Q: What is the target?

A: It is a phosphohydrolase from Hyphomicrobiales, or possibly one domain of it. The site in question is mostly helical, with some loop residues, and mixes charged, polar and hydrophobic side chains.

Q: The target sequence is: MQTLRGRMIDMVDPTPAEVDFRELADTLSTVNRYCGAALKPVSVALHTIIAFEAARDEVKPLVLLHDAHEARIGDITTPTKLALCEIAGMYPGGRVLMQQVLYEIARRHDRAIHTAAGLPLPTSAQHDEIKRADIIALRTERRDFLSPCAKAWAPDIEAAAPLRKVYRLRAAFDIADELYALFRAYLPALANASIGA

The starting design, an 89-residue minibinder, is: GELRKLFKKFLKELKKYKDKEKIILVIVNFFVELHKIVDDKEFIKELEDVMMEYFKEADATSDEKDIRKALKKRVKKLKKLIEEYIKNQ

Modelled complex:
């Protein structure tokens, strides 16, 4: 796959050397959530900033990276993943295999990105904290960017309170600059390099 | 009969490997063989759901102890569902 800056990425076996965090921030600012089904375009970069603000301090660096693989493989929504698994069920063992293929492609990109950032992959407890921040971000985005819907979402989403801050649309480059500044401040590999420069 | 024998073989195969990729293949092969001897699609889907939950749990952690604990838990549930199915035949 060719990246925003014309570099080639191995989609099967991505490496840390291929990771450019300026490029990730720029690309994530142009990848839209909800398959574009929002009143206004909500980028993965904007979502990441909102989730970062919702996160507890000890997981903030991990939250910055939790959807970074979507710069490479796109935002494959949960309903789409579920549909792929169900359709794969026409083949014996296909539901389980498809679930694992979908997980494995994301995990390989996450491993490359986390290694380049100087972070381990999250523990089980850290995953729970990332999910909590993600749900708060989703609630905040629904309030600020999505059409009203009479049908309730999942109980954990409905139970979460949005952030008090109201978010507005901003130019993609402004969002990308903010995300990149957070990468430089919070990712160990970038924070150490900034100090040395 | 055949279902108990298949499950016993599956448990034996799971014990041979620690490598996640080989464990995935053992699990997939179990369902390939299950489809040859069981026609009850709802029962098969119920067992598939158990192993899909295993992968969700295993994929949420990098701690090998948690991954092994999740596998043991879900295999125990598979055994229970299989024994209940056989009892109700």
């Amino acid at each position: 796959m060719q990246t925003l800056r014309g570099r080639m990425i191995d989609m099967v076996d991505p490496t840390p050397a291929e990771v450019d965090f300026r490029e990730l921030a720029d690309t994530l600012s142009t990848v839209n959530r909800y398959c574009g089904a929002a009143l206004k375009p909500v980028s993965v970069a904007l979502h990441t900033i909102i989730a970062f603000e919702a996160a507890r301090d000890e997981v903030k660096p991990l939250v910055l990276l939790h959807d970074a693989h979507e710069a490479r493989i796109g935002d494959i929504t949960t309903p789409t993943k579920l549909a792929l698994c169900e359709i794969a069920g026409m083949y014996p063992g296909g539901r389980v295999l498809m679930q694992q293929v979908l997980y494995e492609i994301a995990r390989r990109h996450d491993r490359a990105i986390h290694t380049a950032a100087g972070l381990p992959l999250p523990t089980s407890a850290q995953h729970d904290e990332i999910k909590r921040a993600d749900i708060i971000a989703l609630r905040t985005e629904r309030r600020d960017f999505l059409s009203p819907c009479a049908k309730a979402w999942a109980p954990d989403i409905e139970a979460a309170a949005p952030l008090r801050k109201v978010y507005r649309l901003r130019a993609a480059f402004d969002i990308a600059d903010e995300l990149y500044a957070l990468f430089r401040a919070y990712l160990p590999a970038l924070a150490n390099a900034s100090i040395g420069a | 009969g055949e279902l108990r024998k298949l499950f016993k073989k599956f448990l034996k195969e799971l014990k041979k490997y620690k490598d996640k990729e080989k464990i995935i293949l053992v699990i997939v092969n179990f369902f390939v063989e299950l489809h040859k001897i069981v026609d009850d699609k709802e029962f098969i889907k119920e067992l598939e759901d158990v192993m899909m939950e295993y992968f969700k749990e295993a994929d949420a952690t990098s701690d090998e102890k948690d991954i092994r604990k999740a596998l043991k838990k879900r295999v125990k549930k598979l055994k229970k569902l299989i024994e209940e199915y056989i009892k109700n035949q």

How are its mutants judged?

A: Each is compared with the baseline, the best design so far. All structures and changes in binding are predicted, and none is measured. Mutations are always in the binder.

Q: The start has no reliable placement on the target, so E48, in helix 3, has no assignable contacts. Verdict on E48F?

A: Detrimental, by prediction. The mutant has no reliable placement either, so contacts cannot explain the loss.

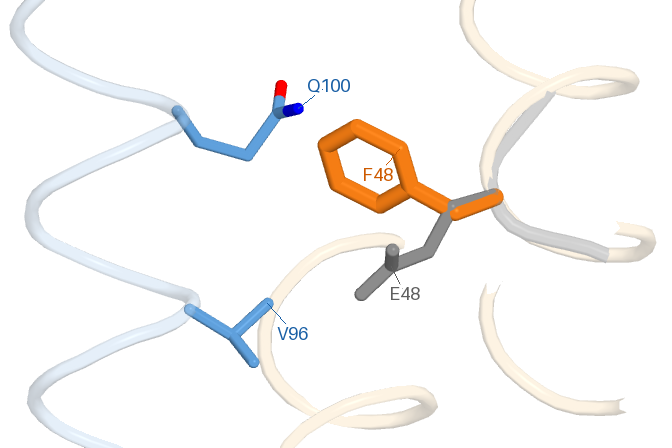
E48F near target V96 and Q100, with the old binder laid onto the new pose, the old side chain gray, the new one orange and target residues blue. Dashes in these pictures mark polar contacts in a single prediction; the discussion ignores those that don't recur across predictions.

Q: H35, in helix 2, likewise has no known partner. What does H35Y do to affinity?

A: It leaves predicted affinity about where it was. The binding mode is still uncertain, and the start remains the baseline.

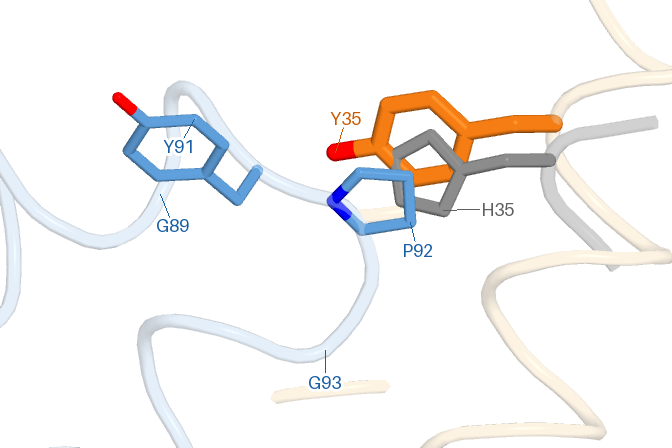
H35Y with target G89, Y91, P92 and G93.

Q: Does D19E+D59Y, in a loop and helix 3 respectively, undermine this unplaced design?

A: No, it is predicted to improve it, and becomes the baseline. The binder now has a defined pose, with Y59 against target Y103 and R107 and E19 making no steady contact. An aromatic ring plausibly anchors it there, though neither mutation is tested alone.

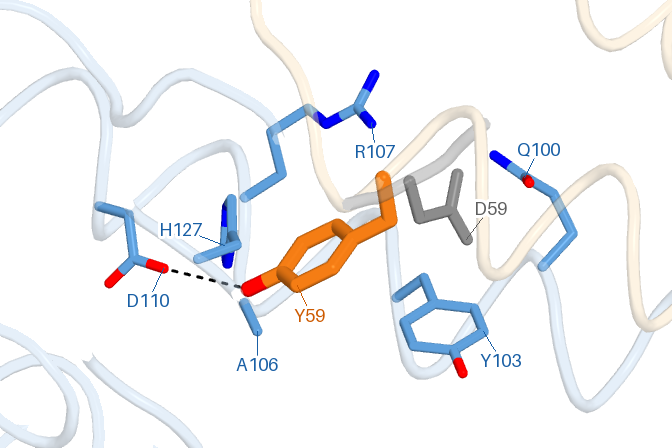
D59Y with target Q100, Y103, A106, R107, D110 and H127.

Q: In helix 2, binder K20 now forms a salt bridge with target E104, near the like-charged R107. Binder E48 rests on target R95 and V96, pairing with the arginine's charge. Verdict on K20G+E48V?

A: Strongly detrimental in the prediction, with no dependable pose left. Both salt bridges are removed, and glycine may also loosen the helix, so the blame cannot be divided.

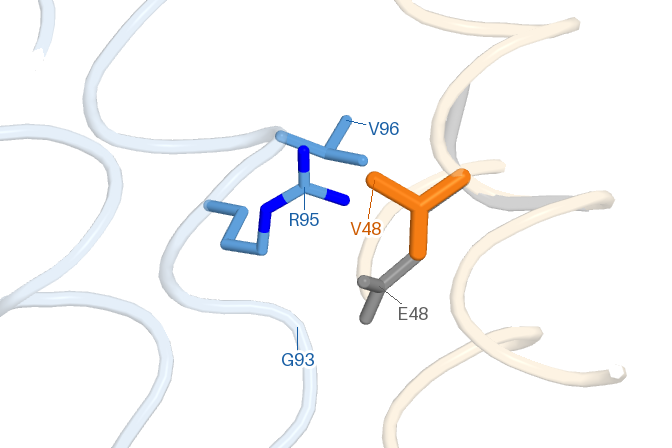
E48V laid onto the earlier design's pose, with target G93, R95 and V96.

Q: K45, in binder helix 3, pairs with target E86 and lies against R95 despite their shared charge. What does K45R do to affinity?

A: It raises predicted affinity and is carried forward. R45 has the same partners, so the contacts alone do not explain the gain.

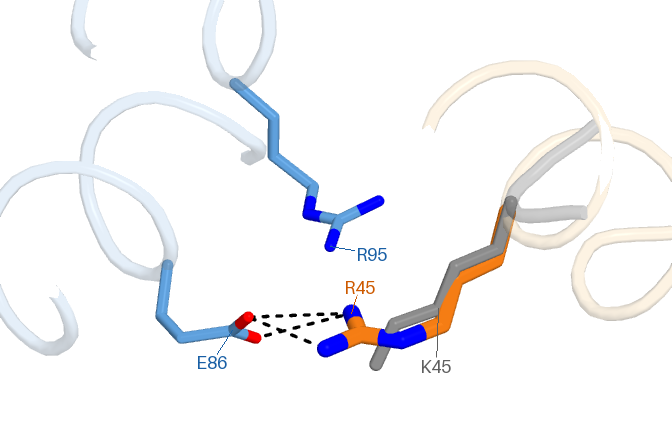
K45R with target E86 and R95.

Q: Binder K56, in helix 3, grazes target Y103. Binder S62, in a loop, touches target L121 and hydrogen-bonds to the backbone of L121 and P122. Does K56M+S62T undermine the baseline?

A: Yes, modelled binding weakens. M56 still grazes Y103 and T62 still touches L121, but those hydrogen bonds disappear, as do binder Y59's to target Q100 and E104. Threonine's extra methyl may disturb the loop's fit, although K56M could contribute.

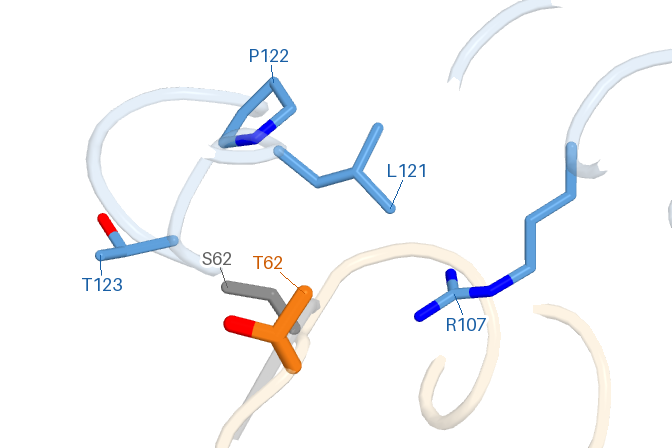
S62T with target R107, L121, P122 and T123.

Q: Binder E48 still contacts target V96 and forms its salt bridge with R95. Verdict on E48Q alone?

A: Highly detrimental, as computed, and the binder loses its defined placement. Glutamine has nearly glutamate's shape without the charge, which suggests that attraction to R95 holds this pose together.

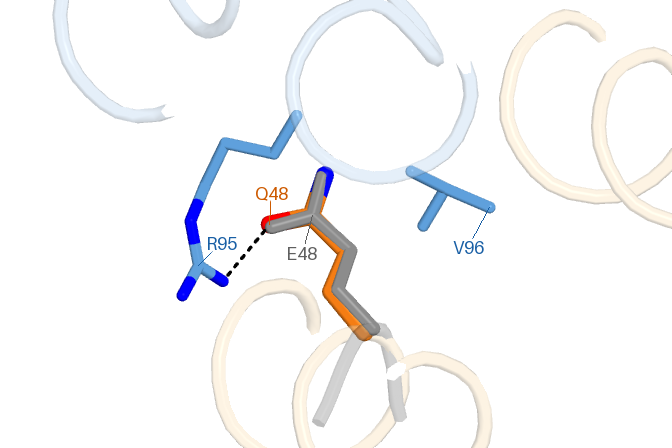
E48Q with target R95 and V96.

Q: Binder R45 pairs with target E86 and leans on R95. How does R45M affect affinity?

A: Expected affinity is about the same, and R45 stays. Methionine loses the salt bridge and only brushes R95. Perhaps relief from repulsion by R95 offsets the lost attraction to E86.

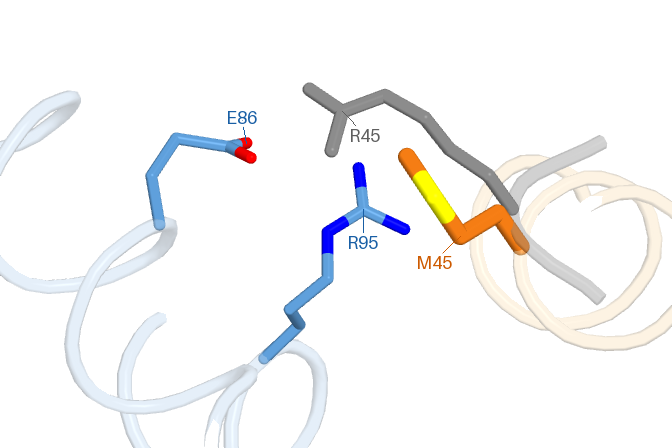
R45M with target E86 and R95.

Q: E21, in binder helix 2, sits near the like-charged target E104, while binder E48 contacts target R95 and V96. Does E21K+E48D undermine what the baseline does well?

A: Yes, severely, according to the prediction, and no trustworthy pose remains. Aspartate keeps the charge but may be too short to reach R95 well. The accompanying E21K leaves that uncertain.

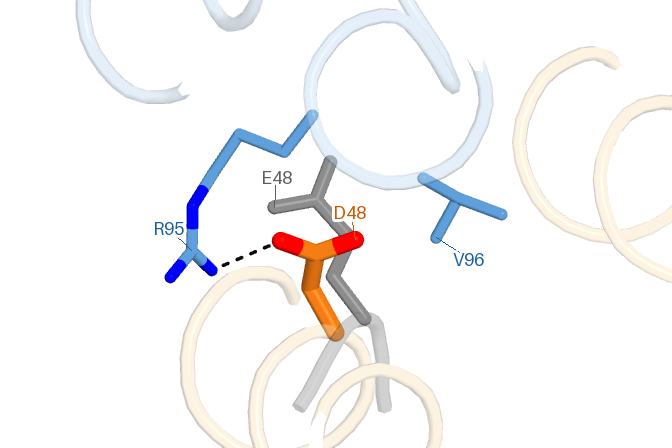
E48D with target R95 and V96.

Q: F55, in binder helix 3, lies against target V96, Q100 and Y103. Verdict on F55V?

A: Strongly beneficial in the prediction, and it joins the baseline. V55 contacts target Q99, Q100 and Y103. Binder I24 gains target V96 and L97, and binder F31 moves from V96 to G93, while binder V28 leaves L97 and E48 leaves V96. The smaller side chain probably lets both helices settle into a better fit.

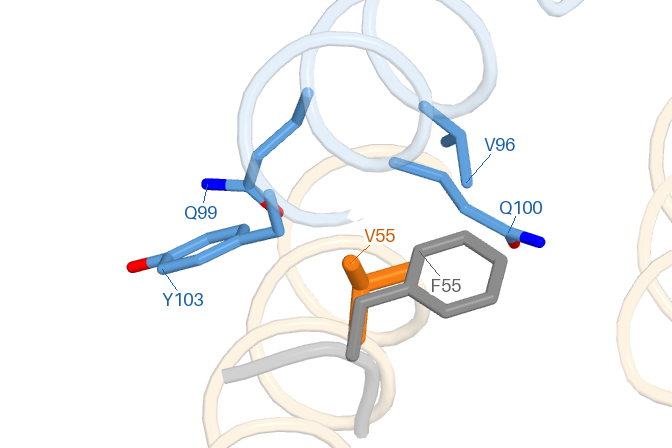
F55V with target V96, Q99, Q100 and Y103.

Q: Binder E2, in helix 1, and L78, in helix 4, make no lasting target contact. What does E2K+L78Q do to affinity?

A: It leaves computed affinity essentially alone and is not kept. Binder M52 gains a backbone hydrogen bond to target Q99, but neither new side chain engages the target, which likely explains the indifference.

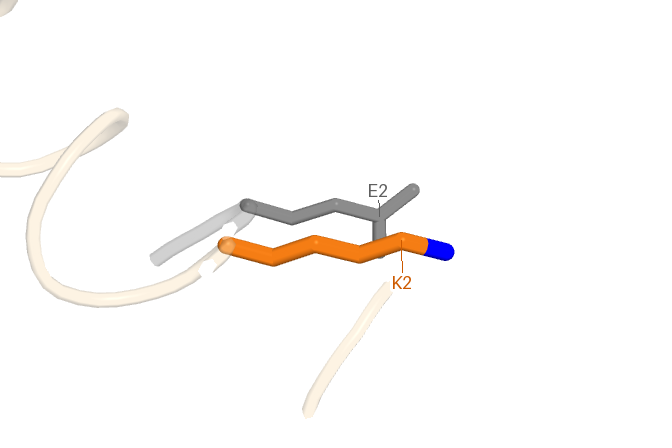
E2K, with no target residue close enough to be drawn.

Q: Binder Y59 touches target Q100, Y103, E104 and R107, with a hydrogen bond to E104 and a backbone one to R107. In the adjoining loop, A60 touches target H127. Does Y59F+A60L undermine that?

A: Yes, predicted binding falls. F59 keeps Y103 and R107 but loses Q100 and E104, while L60 stays on H127. Binder I24 also loses target V96 and L97, and binder S62 its packing against L121. The missing hydroxyl is a plausible cause, but leucine's bulk could also shift the binder.

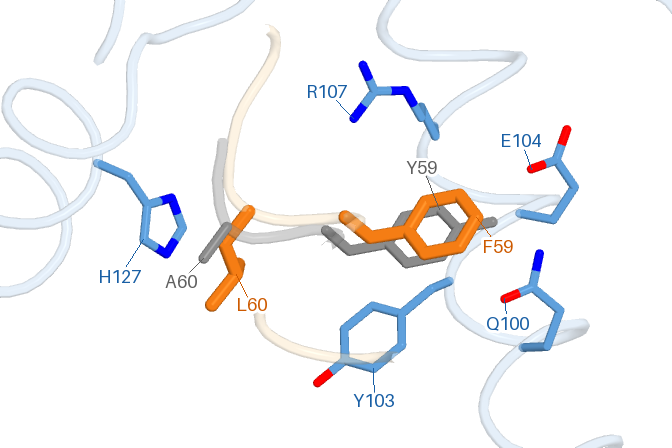
Y59F+A60L with target Q100, Y103, E104, R107 and H127.

Q: Binder E48 now retains just its salt bridge to target R95. Verdict on E48M?

A: Very detrimental, by prediction, leaving the pose unresolved. Methionine offers length without charge, which again points to a need for the carboxylate.

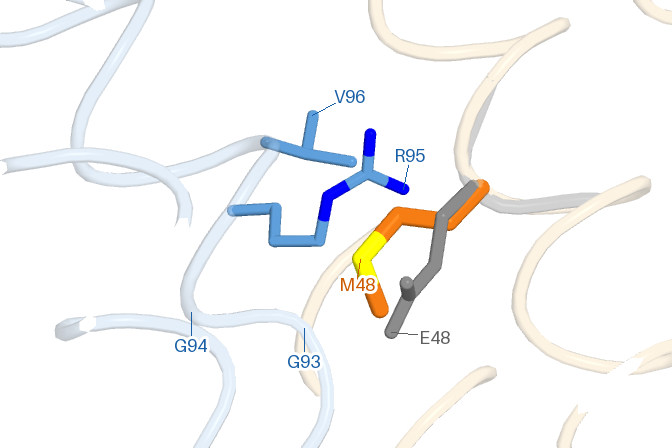
E48M laid onto the earlier design's pose, with target G93, G94, R95 and V96.

Q: Binder H35 now rests on target P92. What happens to affinity with H35S?

A: Modelled affinity hardly moves, so the baseline stands. Serine also touches P92, suggesting that this contact does not need a ring.

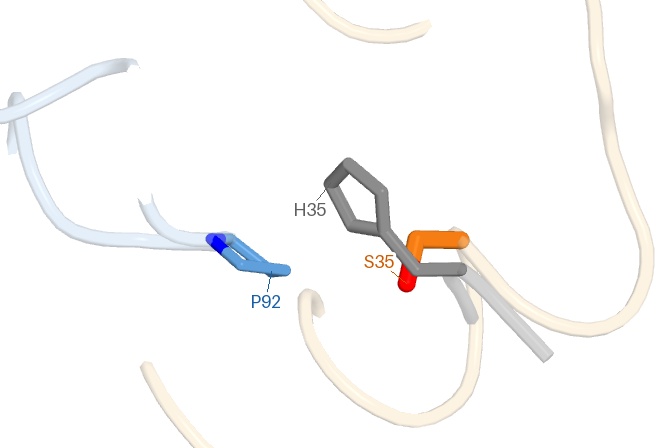
H35S with target P92.

Q: Binder K20 has a backbone hydrogen bond to target Q100 and lies near the positive R107 and R111. Along the same binder helix, L25 has no steady contact and H35 touches target P92. Does K20Q+L25A+H35S undermine the baseline?

A: No, it is predicted to build on it, and all three are kept. Q20 packs against Q100 and hydrogen-bonds to it, A25 stays out of contact, and S35 keeps P92. Binder Y59 gains a hydrogen bond to Q100 and M52 a backbone one to target Q99, although binder I24 loses V96 and K56 nears target K131.

Removing a positive charge near the arginines may help. H35S was neutral alone, but the effects of K20Q and L25A cannot be separated.

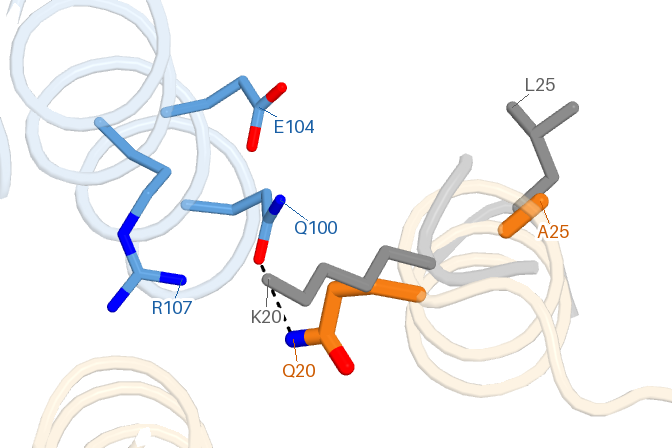
K20Q and L25A with target Q100, E104 and R107.

Q: With binder Q20 packed against and hydrogen-bonded to target Q100, what is the verdict on Q20Y?

A: Detrimental, as modelled. Y20 keeps both interactions, but binder Y59 loses its hold on Q100 and binder K56 leaves target Y103. New contacts from binder V28, F31 and V32 to target L97, V96 and P92 respectively do not compensate. The larger ring may tilt the binder at helix 3's expense.

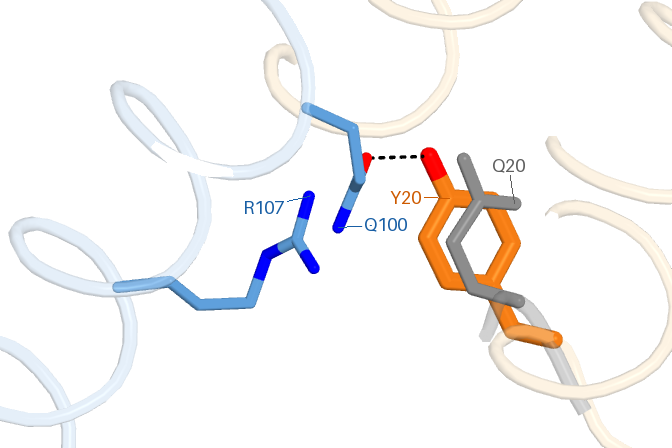
Q20Y with target Q100 and R107.

Q: Which design is best overall?

A: The one carrying D19E+K20Q+L25A+H35S+K45R+F55V+D59Y, which has a confidently modelled interface and is predicted to bind far better than the start.

Its sequence is: GELRKLFKKFLKELKKYKEQEKIIAVIVNFFVELSKIVDDKEFIRELEDVMMEYVKEAYATSDEKDIRKALKKRVKKLKKLIEEYIKNQ

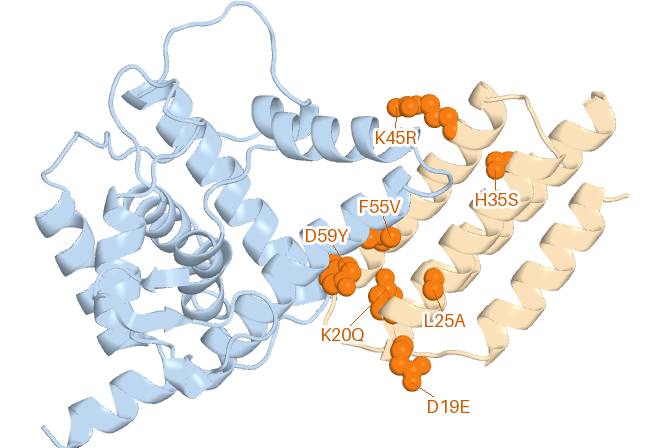
The whole final complex, with the target pale blue, the binder pale orange and side chains that differ from the start as orange spheres.

Q: What does this target want from a binder?

A: The predictions favor an interface carried mainly by binder helix 3. The clearest requirement is glutamate at 48, facing target R95, which binder D49 also pairs with. Nearby, binder M51 and M52 cover target V96, though they are untested. Position 55 does much better with a compact valine than with phenylalanine. Tyrosine appears to suit 59, offering a ring to target Y103 and R107 and hydrogen bonds to Q100 and E104. At 45, arginine is favored over lysine, but methionine does about as well.

In support, the predictions favor glutamine over tyrosine at binder position 20, against target Q100, and appear to favor serine at 62, beside the backbone of target L121 and P122. Position 35 accepts histidine or serine.

Above all, they argue against replacing E48 or putting large rings at 20 and 55. Less certainly, since those mutations came in pairs, they also argue against removing Y59's hydroxyl or adding a branch at 62.